The target is inorganic diphosphatase from Nocardiaceae.

Target sequence: MARHYLGQPVGLVFDRPYGSLHPVHGFRYEANYGYVPGTLAPDGDELDAYYLGPEYPMQTAHGVCIAIVHRHGDDDDKLVVTPTGTDLDNAHIAAAIAFQEIPGRYDIIRH

Starting binder: NKYANMTSKERKAAIRKILKKATREELEDALEGAEFFAEKYRGKDPYNHAWFSDMVEVIKEMLQ

Computed backbone of the complex, before any changes:
């Protein structure tokens, strides 16, 4: 489950790199967004993750999971990962994911 | 989709704004990423192909 990753180092692969256009909803990704390879989320896909900090397209990254985004009415949690040694408070996380997450429709879960 | 109608000039202006404060090291990393994704989207996603292709050009200009 996603909560096992809180405080843990993780590796990510980005299928929605920073700046990419979402094919359906038409927004641009304002973070590198992807998944933890080899994991299985409840929807049968790999566990999704935001990589916050770098504002340029990346293929992969390593970091530490500092939080989880839990959308209300959805059982698919998303990791929030940052470069090792970097922390962000909930307000900064909320601002960084606002391109895809709607205020009031999710919770940020901390360690 | 309003992003489908951006001209190269408009895309490059947006890209320069994004990269305005990037260090040289960050620009070099961004170039690797932009080159990879420009090629990945070639023939598959013309909007993202154009975006990352323009990003490669902007970064090369900024690194000169």
């Amino acid at each position: 489950m996603a909560r096992h990753y809180l405080g843990q180092p993780v590796g990510l692969v980005f299928d929605r790199p920073y700046g990419s256009l979402h094919p359906v909803h038409g927004f641009r990704y304002e973070a590198n967004y992807g998944y933890v390879p080899g994991t299985l989320a409840p929807d049968g896909d790999e566990l999704d993750a935001y990589y916050l900090g770098p504002e340029y397209p990346m293929q992969t990254a390593h970091g530490v999971c500092i939080a989880i985004v839990h959308r209300h009415g959805d059982d698919d949690d998303k990791l929030v990962v940052t470069p090792t040694g970097t922390d962000l408070d909930n307000a900064h996380i909320a601002a960084a994911i606002a391109f895809q997450e709607i205020p009031g429709r999710y919770d940020i879960i901390r360690h | 989709n309003k992003y489908a109608n951006m001209t190269s000039k408009e895309r490059k202006a947006a890209i320069r704004k994004i990269l305005k404060k990037a260090t040289r090291e960050e620009l070099e990393d961004a170039l690797e990423g932009a080159e990879f994704f420009a090629e990945k989207y070639r023939g598959k996603d013309p909007y993202n192909h154009a975006w990352f292709s323009d990003m490669v050009e902007v970064i090369k200009e900024m690194l000169q």

All structures here are modeled, and the effects on binding are estimates that no experiment has tested.

How would you categorize F37→V, in the binder's second helix: affinity-enhancing, affinity-reducing or affinity-neutral?

Result: Predicted to be strongly affinity-reducing, so the starting design remains the incumbent, the best so far. F37 rests against target P17, M58 and Q59, whereas the valine variant cannot be placed reliably on the target. Valine is probably too short to cover the surface that the ring reaches.

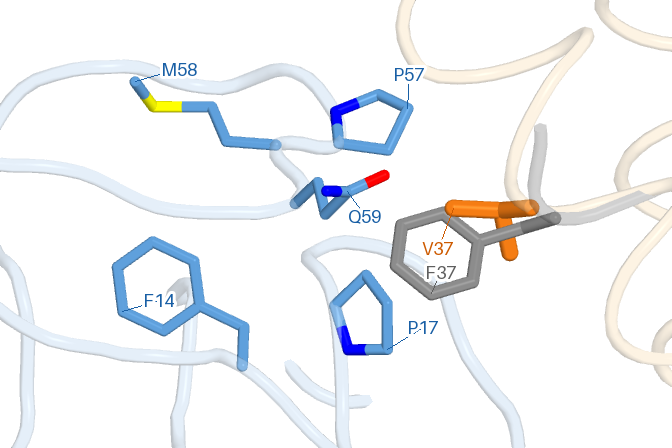
F37→V is shown with the old side chain in gray, the new one in orange, and target F14, P17, P57, M58 and Q59 in blue. These views use one predicted model apiece and draw its polar contacts as dashes; some don't hold up in repeat predictions, and the text doesn't count them.

Does P46→K, in the binder's third helix, sacrifice binding strength?

Result: No, predicted strength improves, and K46 is carried forward. Neither residue keeps a steady contact with the target, so contacts do not explain the gain. Removing proline, which lacks a backbone hydrogen-bond donor, may steady the helix.

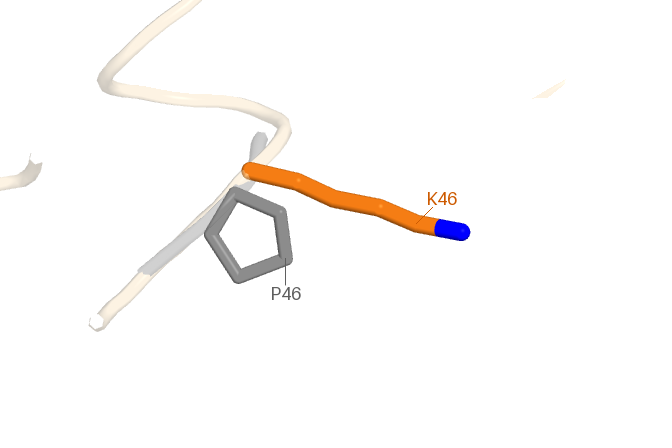
P46→K is shown, with no target residue near enough to draw.

Does the binder gain or lose affinity with Y3→W + G33→Y + A34→G + W51→D?

Result: It loses a great deal of predicted affinity. In the incumbent, Y3 touches target L21 and hydrogen-bonds to target R28, which binder W51 also leans on. Binder G33 and A34 graze target P57. The variant has no dependable pose, and the blame cannot be divided among four mutations.

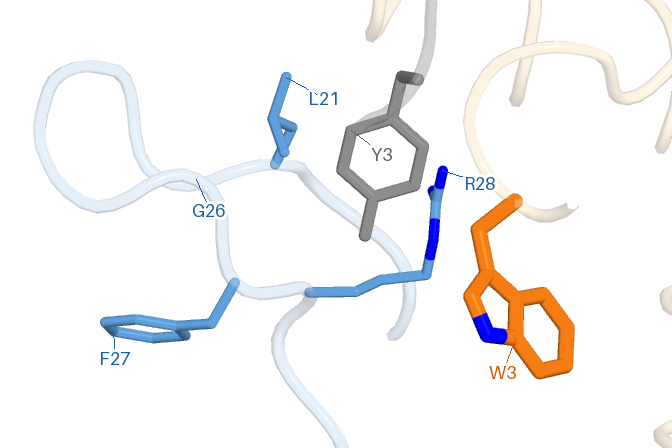
Y3→W is overlaid on the earlier design's pose, beside target L21, G26, F27 and R28.

Is A30→G + N48→M affinity-enhancing, affinity-reducing or affinity-neutral?

Result: Sharply affinity-reducing in the prediction. Binder A30 sits against target Y56, while N48, in the third helix, meets target S20 and L21 and hydrogen-bonds to the L21 backbone. No convincing complex emerges after the change. Glycine tends to loosen helices and methionine cannot replace the amide's hydrogen bond, so either could be responsible.

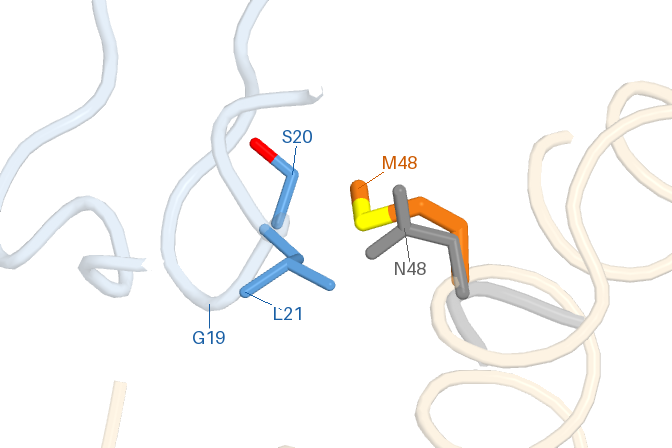
N48→M is overlaid on the earlier design's pose, beside target G19, S20 and L21.

Does A30→L + N48→L, at the same two positions, give up binding strength?

Result: Yes, computed strength falls steeply, and the binder's placement is again uncertain. Leucine suits helices, but it may crowd target Y56 from position 30, and at 48 its side chain cannot hydrogen-bond to target L21. The two effects are not separated.

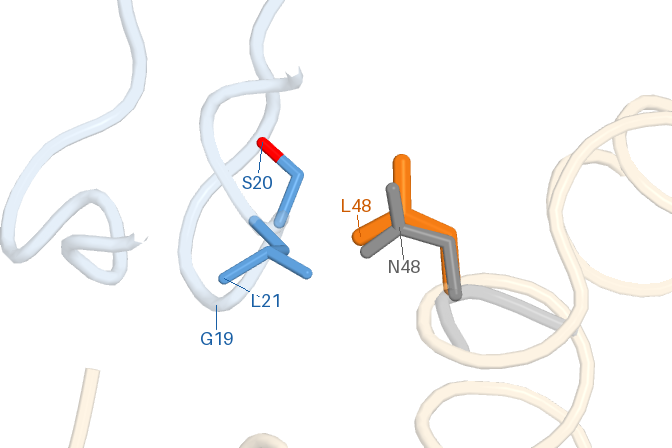
N48→L is superimposed on the earlier design's pose, with target G19, S20 and L21.

Does the F37→W variant gain or lose affinity for the target?

Result: It gains predicted affinity and becomes the incumbent. Phenylalanine lies against target P17, M58 and Q59. Tryptophan keeps P17, reaches target F14 and D15, and hydrogen-bonds to the M58 backbone. Together with the valine result, this suggests that the site rewards a broad ring, especially one with an NH to donate.

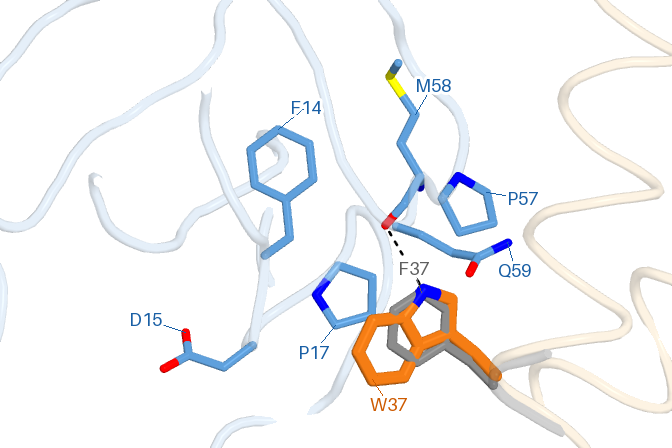
F37→W is shown among target F14, D15, P17, P57, M58 and Q59.

Which describes the effect of I18→E + A22→Q + G33→A + E35→K on affinity: enhancing, reducing or neutral?

Result: Enhancing, as modeled, and all four mutations are kept. In the first helix, position 18 trades a nonpolar contact with target Y18 for a salt bridge to target R28. The loop residue Q22 now brushes target E55 and Y56. In the second helix, A33 settles its methyl group on target P57 and M58, where glycine only grazes P57, while position 35 stays out of steady contact.

Elsewhere, binder Y3 leaves target L21 and binder D29 leaves target Y56. The salt bridge and the methyl group are plausible contributors, but this variant isolates neither.

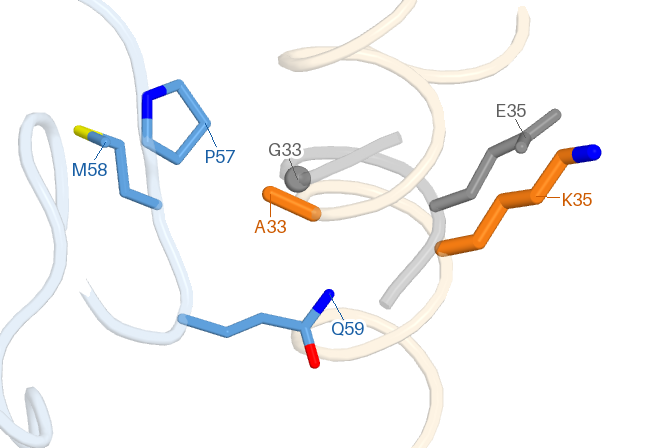
G33→A + E35→K is shown with target P57, M58 and Q59.

Does Y41→R, in the second helix, cost binding strength?

Result: Yes, the predicted cost is large. Tyrosine only skims target D15, R16, P17 and S20. Arginine adds a hydrogen bond to the D15 backbone, and binder Y3 regains target L21, but the new positive charge lies close to target R16. Repulsion probably outweighs those additions.

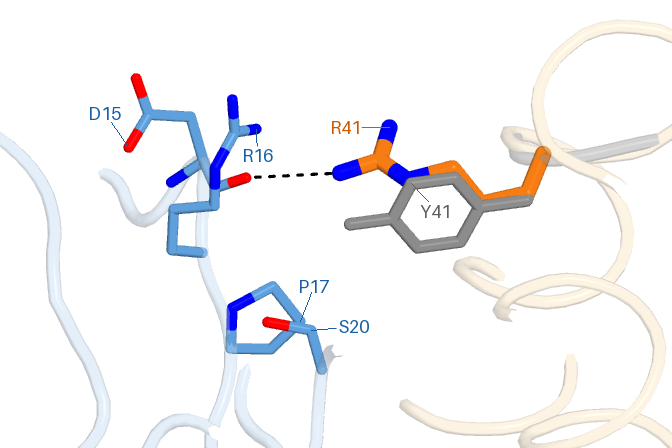
Y41→R is shown next to target D15, R16, P17 and S20.

Would you expect E18→Q + A33→K to gain or lose affinity?

Result: It loses modeled affinity by a wide margin, and no reliable binding arrangement remains. Neutral glutamine cannot keep the salt bridge to target R28, and lysine puts a long, charged chain where alanine fits against target P57 and M58. Either change, or both, may matter.

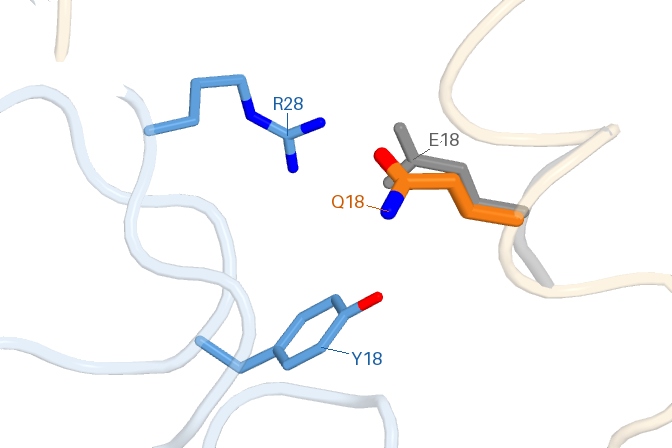
E18→Q is overlaid on the earlier design's pose, near target Y18 and R28.

How would you classify A33→Y alone: affinity-enhancing, affinity-reducing or affinity-neutral?

Result: Predicted to be severely affinity-reducing. Alanine's contact with target P57 and M58 gives way to a complex with no trustworthy pose. There seems to be room for a methyl group but not a ring, which also fits the earlier combinations with tyrosine or lysine here.

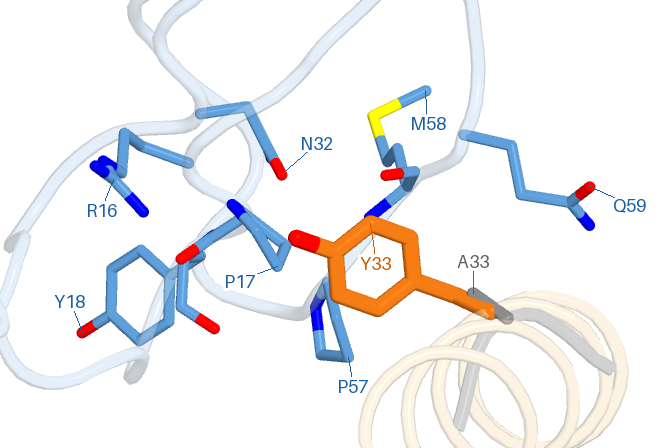
A33→Y is laid onto the earlier design's pose, among target residues including P17, Y18, P57 and M58.

Does A30→T sacrifice binding strength?

Result: Yes, much of the predicted strength is sacrificed. Threonine contacts target P57 instead of Y56, while binder E26 loses target Y56 and binder A33 loses target M58. The branched side chain may shift the way the second helix sits on the target.

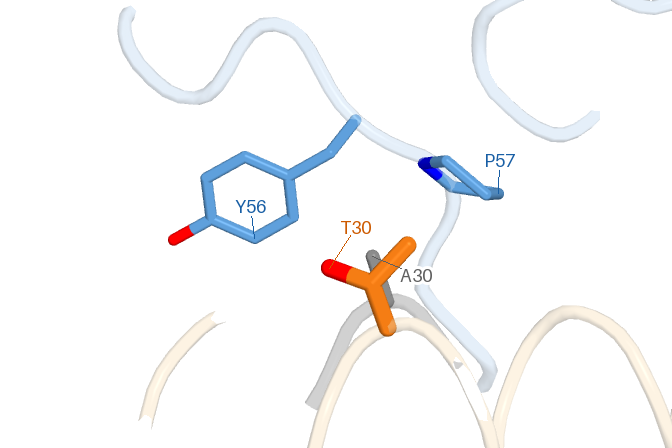
A30→T is shown beside target Y56 and P57.

Does K44→R, in the loop between the binder's second and third helices, gain or lose affinity?

Result: Neither; computed affinity is about the same, and the incumbent keeps K44. Both residues are positive, and neither engages the target steadily. Target L21 gains a contact with binder Y3 and loses one with binder Y47.

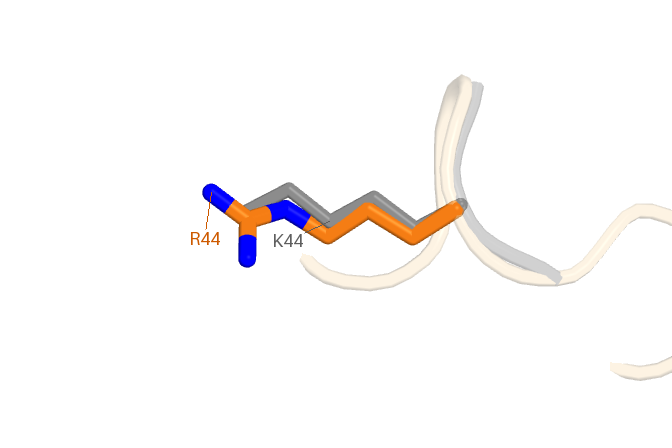
K44→R is shown, with no target residue within drawing range.

Is N1→I + A14→Q affinity-enhancing, affinity-reducing or affinity-neutral?

Result: Affinity-enhancing in the prediction, so both mutations join the incumbent. N1, at the binder's tip, touches target L21 and G26, but isoleucine has no lasting contact, nor does either residue at position 14 in the first helix. Binder Y3 gains a hydrogen bond to target R28. The benefit may therefore be indirect, and neither mutation can take sole credit.

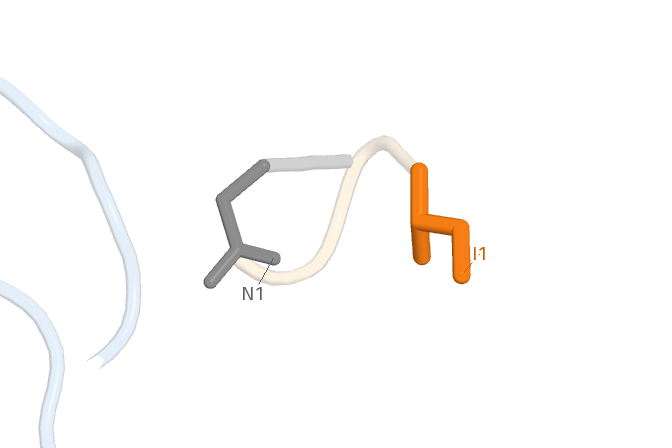
N1→I is shown with the old binder laid onto the new pose and no target residue close enough to draw.

Does E18→F + E26→L + E32→K + F36→V give up binding strength?

Result: Yes, modeled strength drops greatly. F18 lies against target Y18, G19 and R28 and makes a backbone hydrogen bond to Y18, but R28 loses both the salt bridge and its hydrogen bond with binder Y3. Along the second helix, L26 still meets target Y56 and V36 still meets target Q59, while K32 loses a faint touch on Q59.

Binder Y3 and N48 also gain packing against target L21, and binder L19 against target Y56. The added packing may fail to repay the lost polar interactions, though any of the four mutations could contribute.

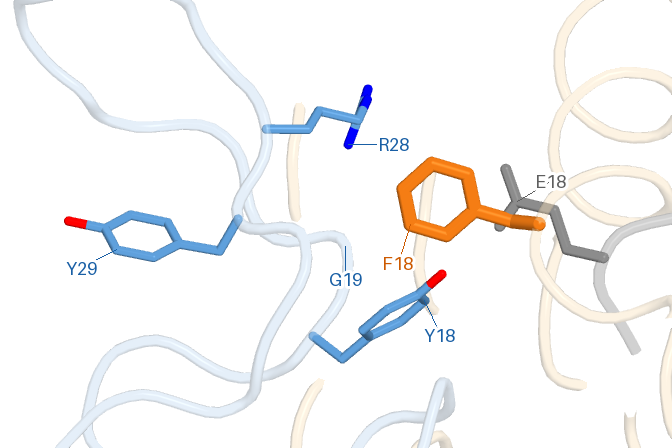
E18→F is shown with target Y18, G19, R28 and Y29.

Does the E18→K variant gain or lose affinity?

Result: It loses predicted affinity. Lysine breaks the salt bridge to target R28 and only brushes target Y18 and E55. Binder Y3 also loses its hydrogen bond to R28, and packing rearranges around R28 and target L21. This single mutation supports the idea that a negative charge at position 18 suits the arginine opposite.

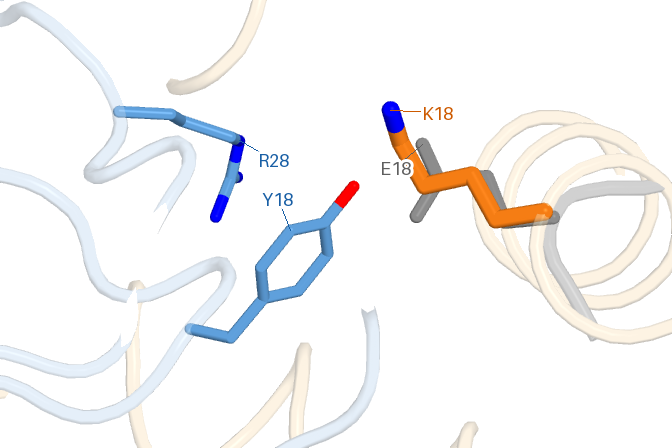
E18→K is shown near target Y18 and R28.

Where does Q22→M + Y41→S belong: affinity-enhancing, affinity-reducing or affinity-neutral?

Result: Affinity-reducing, as computed. Methionine rests on target Y56, as glutamine does in the incumbent, and binder W51 gains contact with target R28. Serine, however, drops tyrosine's light contacts with target D15, P17 and S20. Those may be worth more than they appear, but the methionine cannot be ruled out.

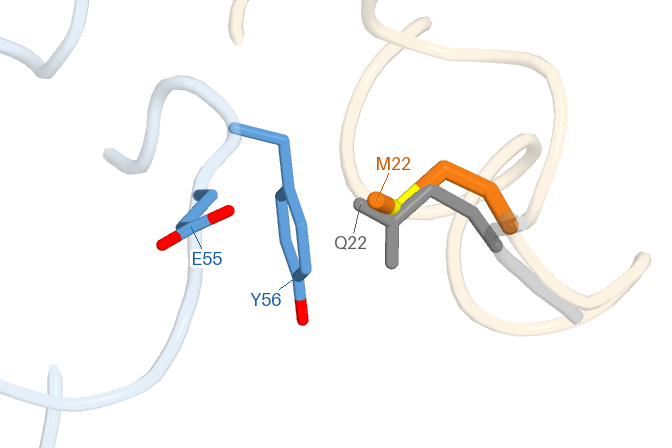
Q22→M is shown beside target E55 and Y56.

Does M55→Y, in the third helix, sacrifice binding strength?

Result: No, predicted strength is roughly preserved, and the incumbent retains M55. Tyrosine keeps the contact with target P57, adds target G19 and hydrogen-bonds to target R28, with extra packing elsewhere on target Y18 and L21. Binder Y3 loses its own hydrogen bond to R28, so the gains and the loss may cancel.

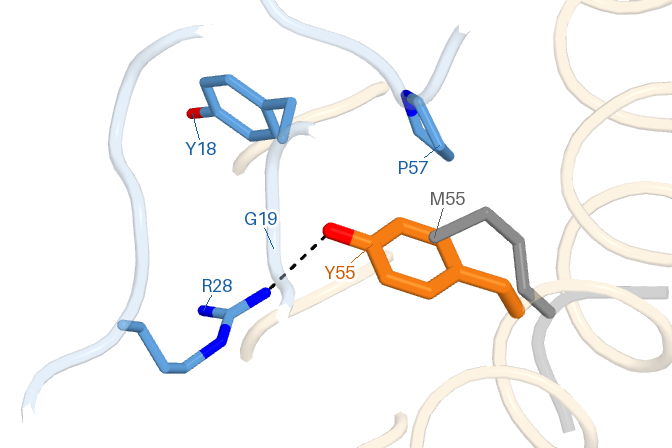
M55→Y is shown among target Y18, G19, R28 and P57.

Does the binder gain or lose affinity with Y3→Q + Y47→R?

Result: It is predicted to lose affinity. In the opening loop, Y3 both leans on and hydrogen-bonds to target R28, which glutamine scarcely reaches. In the third helix, R47 keeps tyrosine's contact with target L21. Binder N48 and W51 add packing on L21 and R28, respectively. Losing Y3 is the likelier cause, though it is not tested alone.

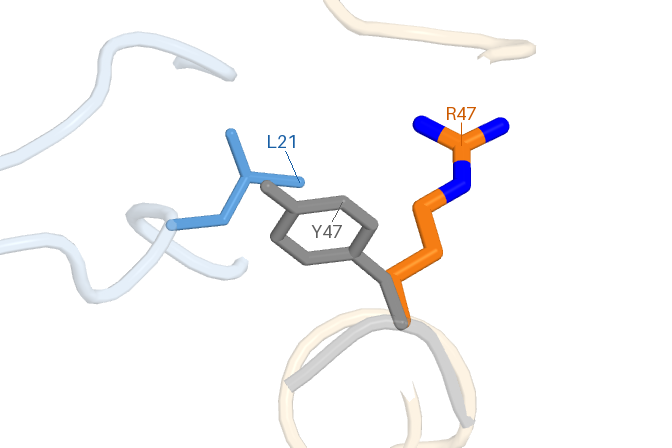
Y47→R is shown against target L21.

The best design overall carries N1→I + A14→Q + I18→E + A22→Q + G33→A + E35→K + F37→W + P46→K. It is predicted to bind far better than the starting design, and its interface is modeled with confidence.

Final binder: IKYANMTSKERKAQIRKELKKQTREELEDALEAAKFWAEKYRGKDKYNHAWFSDMVEVIKEMLQ

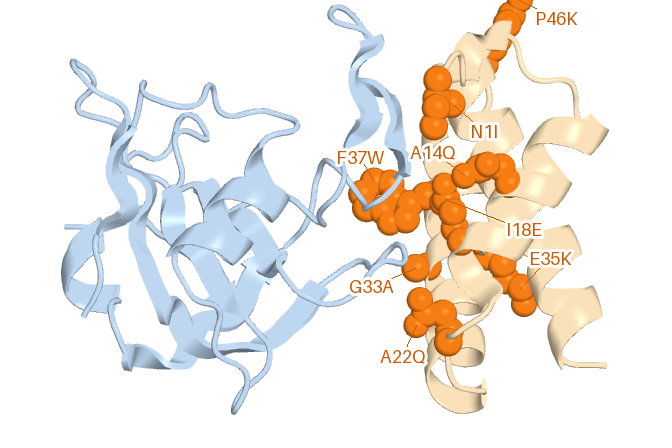
The whole final complex is shown with the target in pale blue, the binder in pale orange, and side chains that differ from the start as orange spheres.

Against this target, the predictions favor a second helix that combines one large ring with small side chains. Tryptophan at binder position 37 covers target F14, D15 and P17 and hydrogen-bonds to the M58 backbone, while alanines at 30 and 33 fit against target Y56, P57 and M58. The predictions also favor polar partners for target R28: glutamate at binder position 18 and, less certainly, tyrosine at 3.

Around these, binder Q22 and E26 meet target Y56, binder F36 meets target Q59, and binder Y47 and N48 hold target L21 by packing and a backbone hydrogen bond. These positions are only changed in combinations, so their individual needs are less clear. Binder F52, never mutated, spans target P17, S20 and P57, and position 55 accepts methionine or tyrosine. Away from the interface, lysine is favored over proline at 46.

The predictions argue against shrinking position 37 to valine, enlarging the alanines at 30 or 33, and placing positive charge at 18 or 41, opposite target R28 and R16.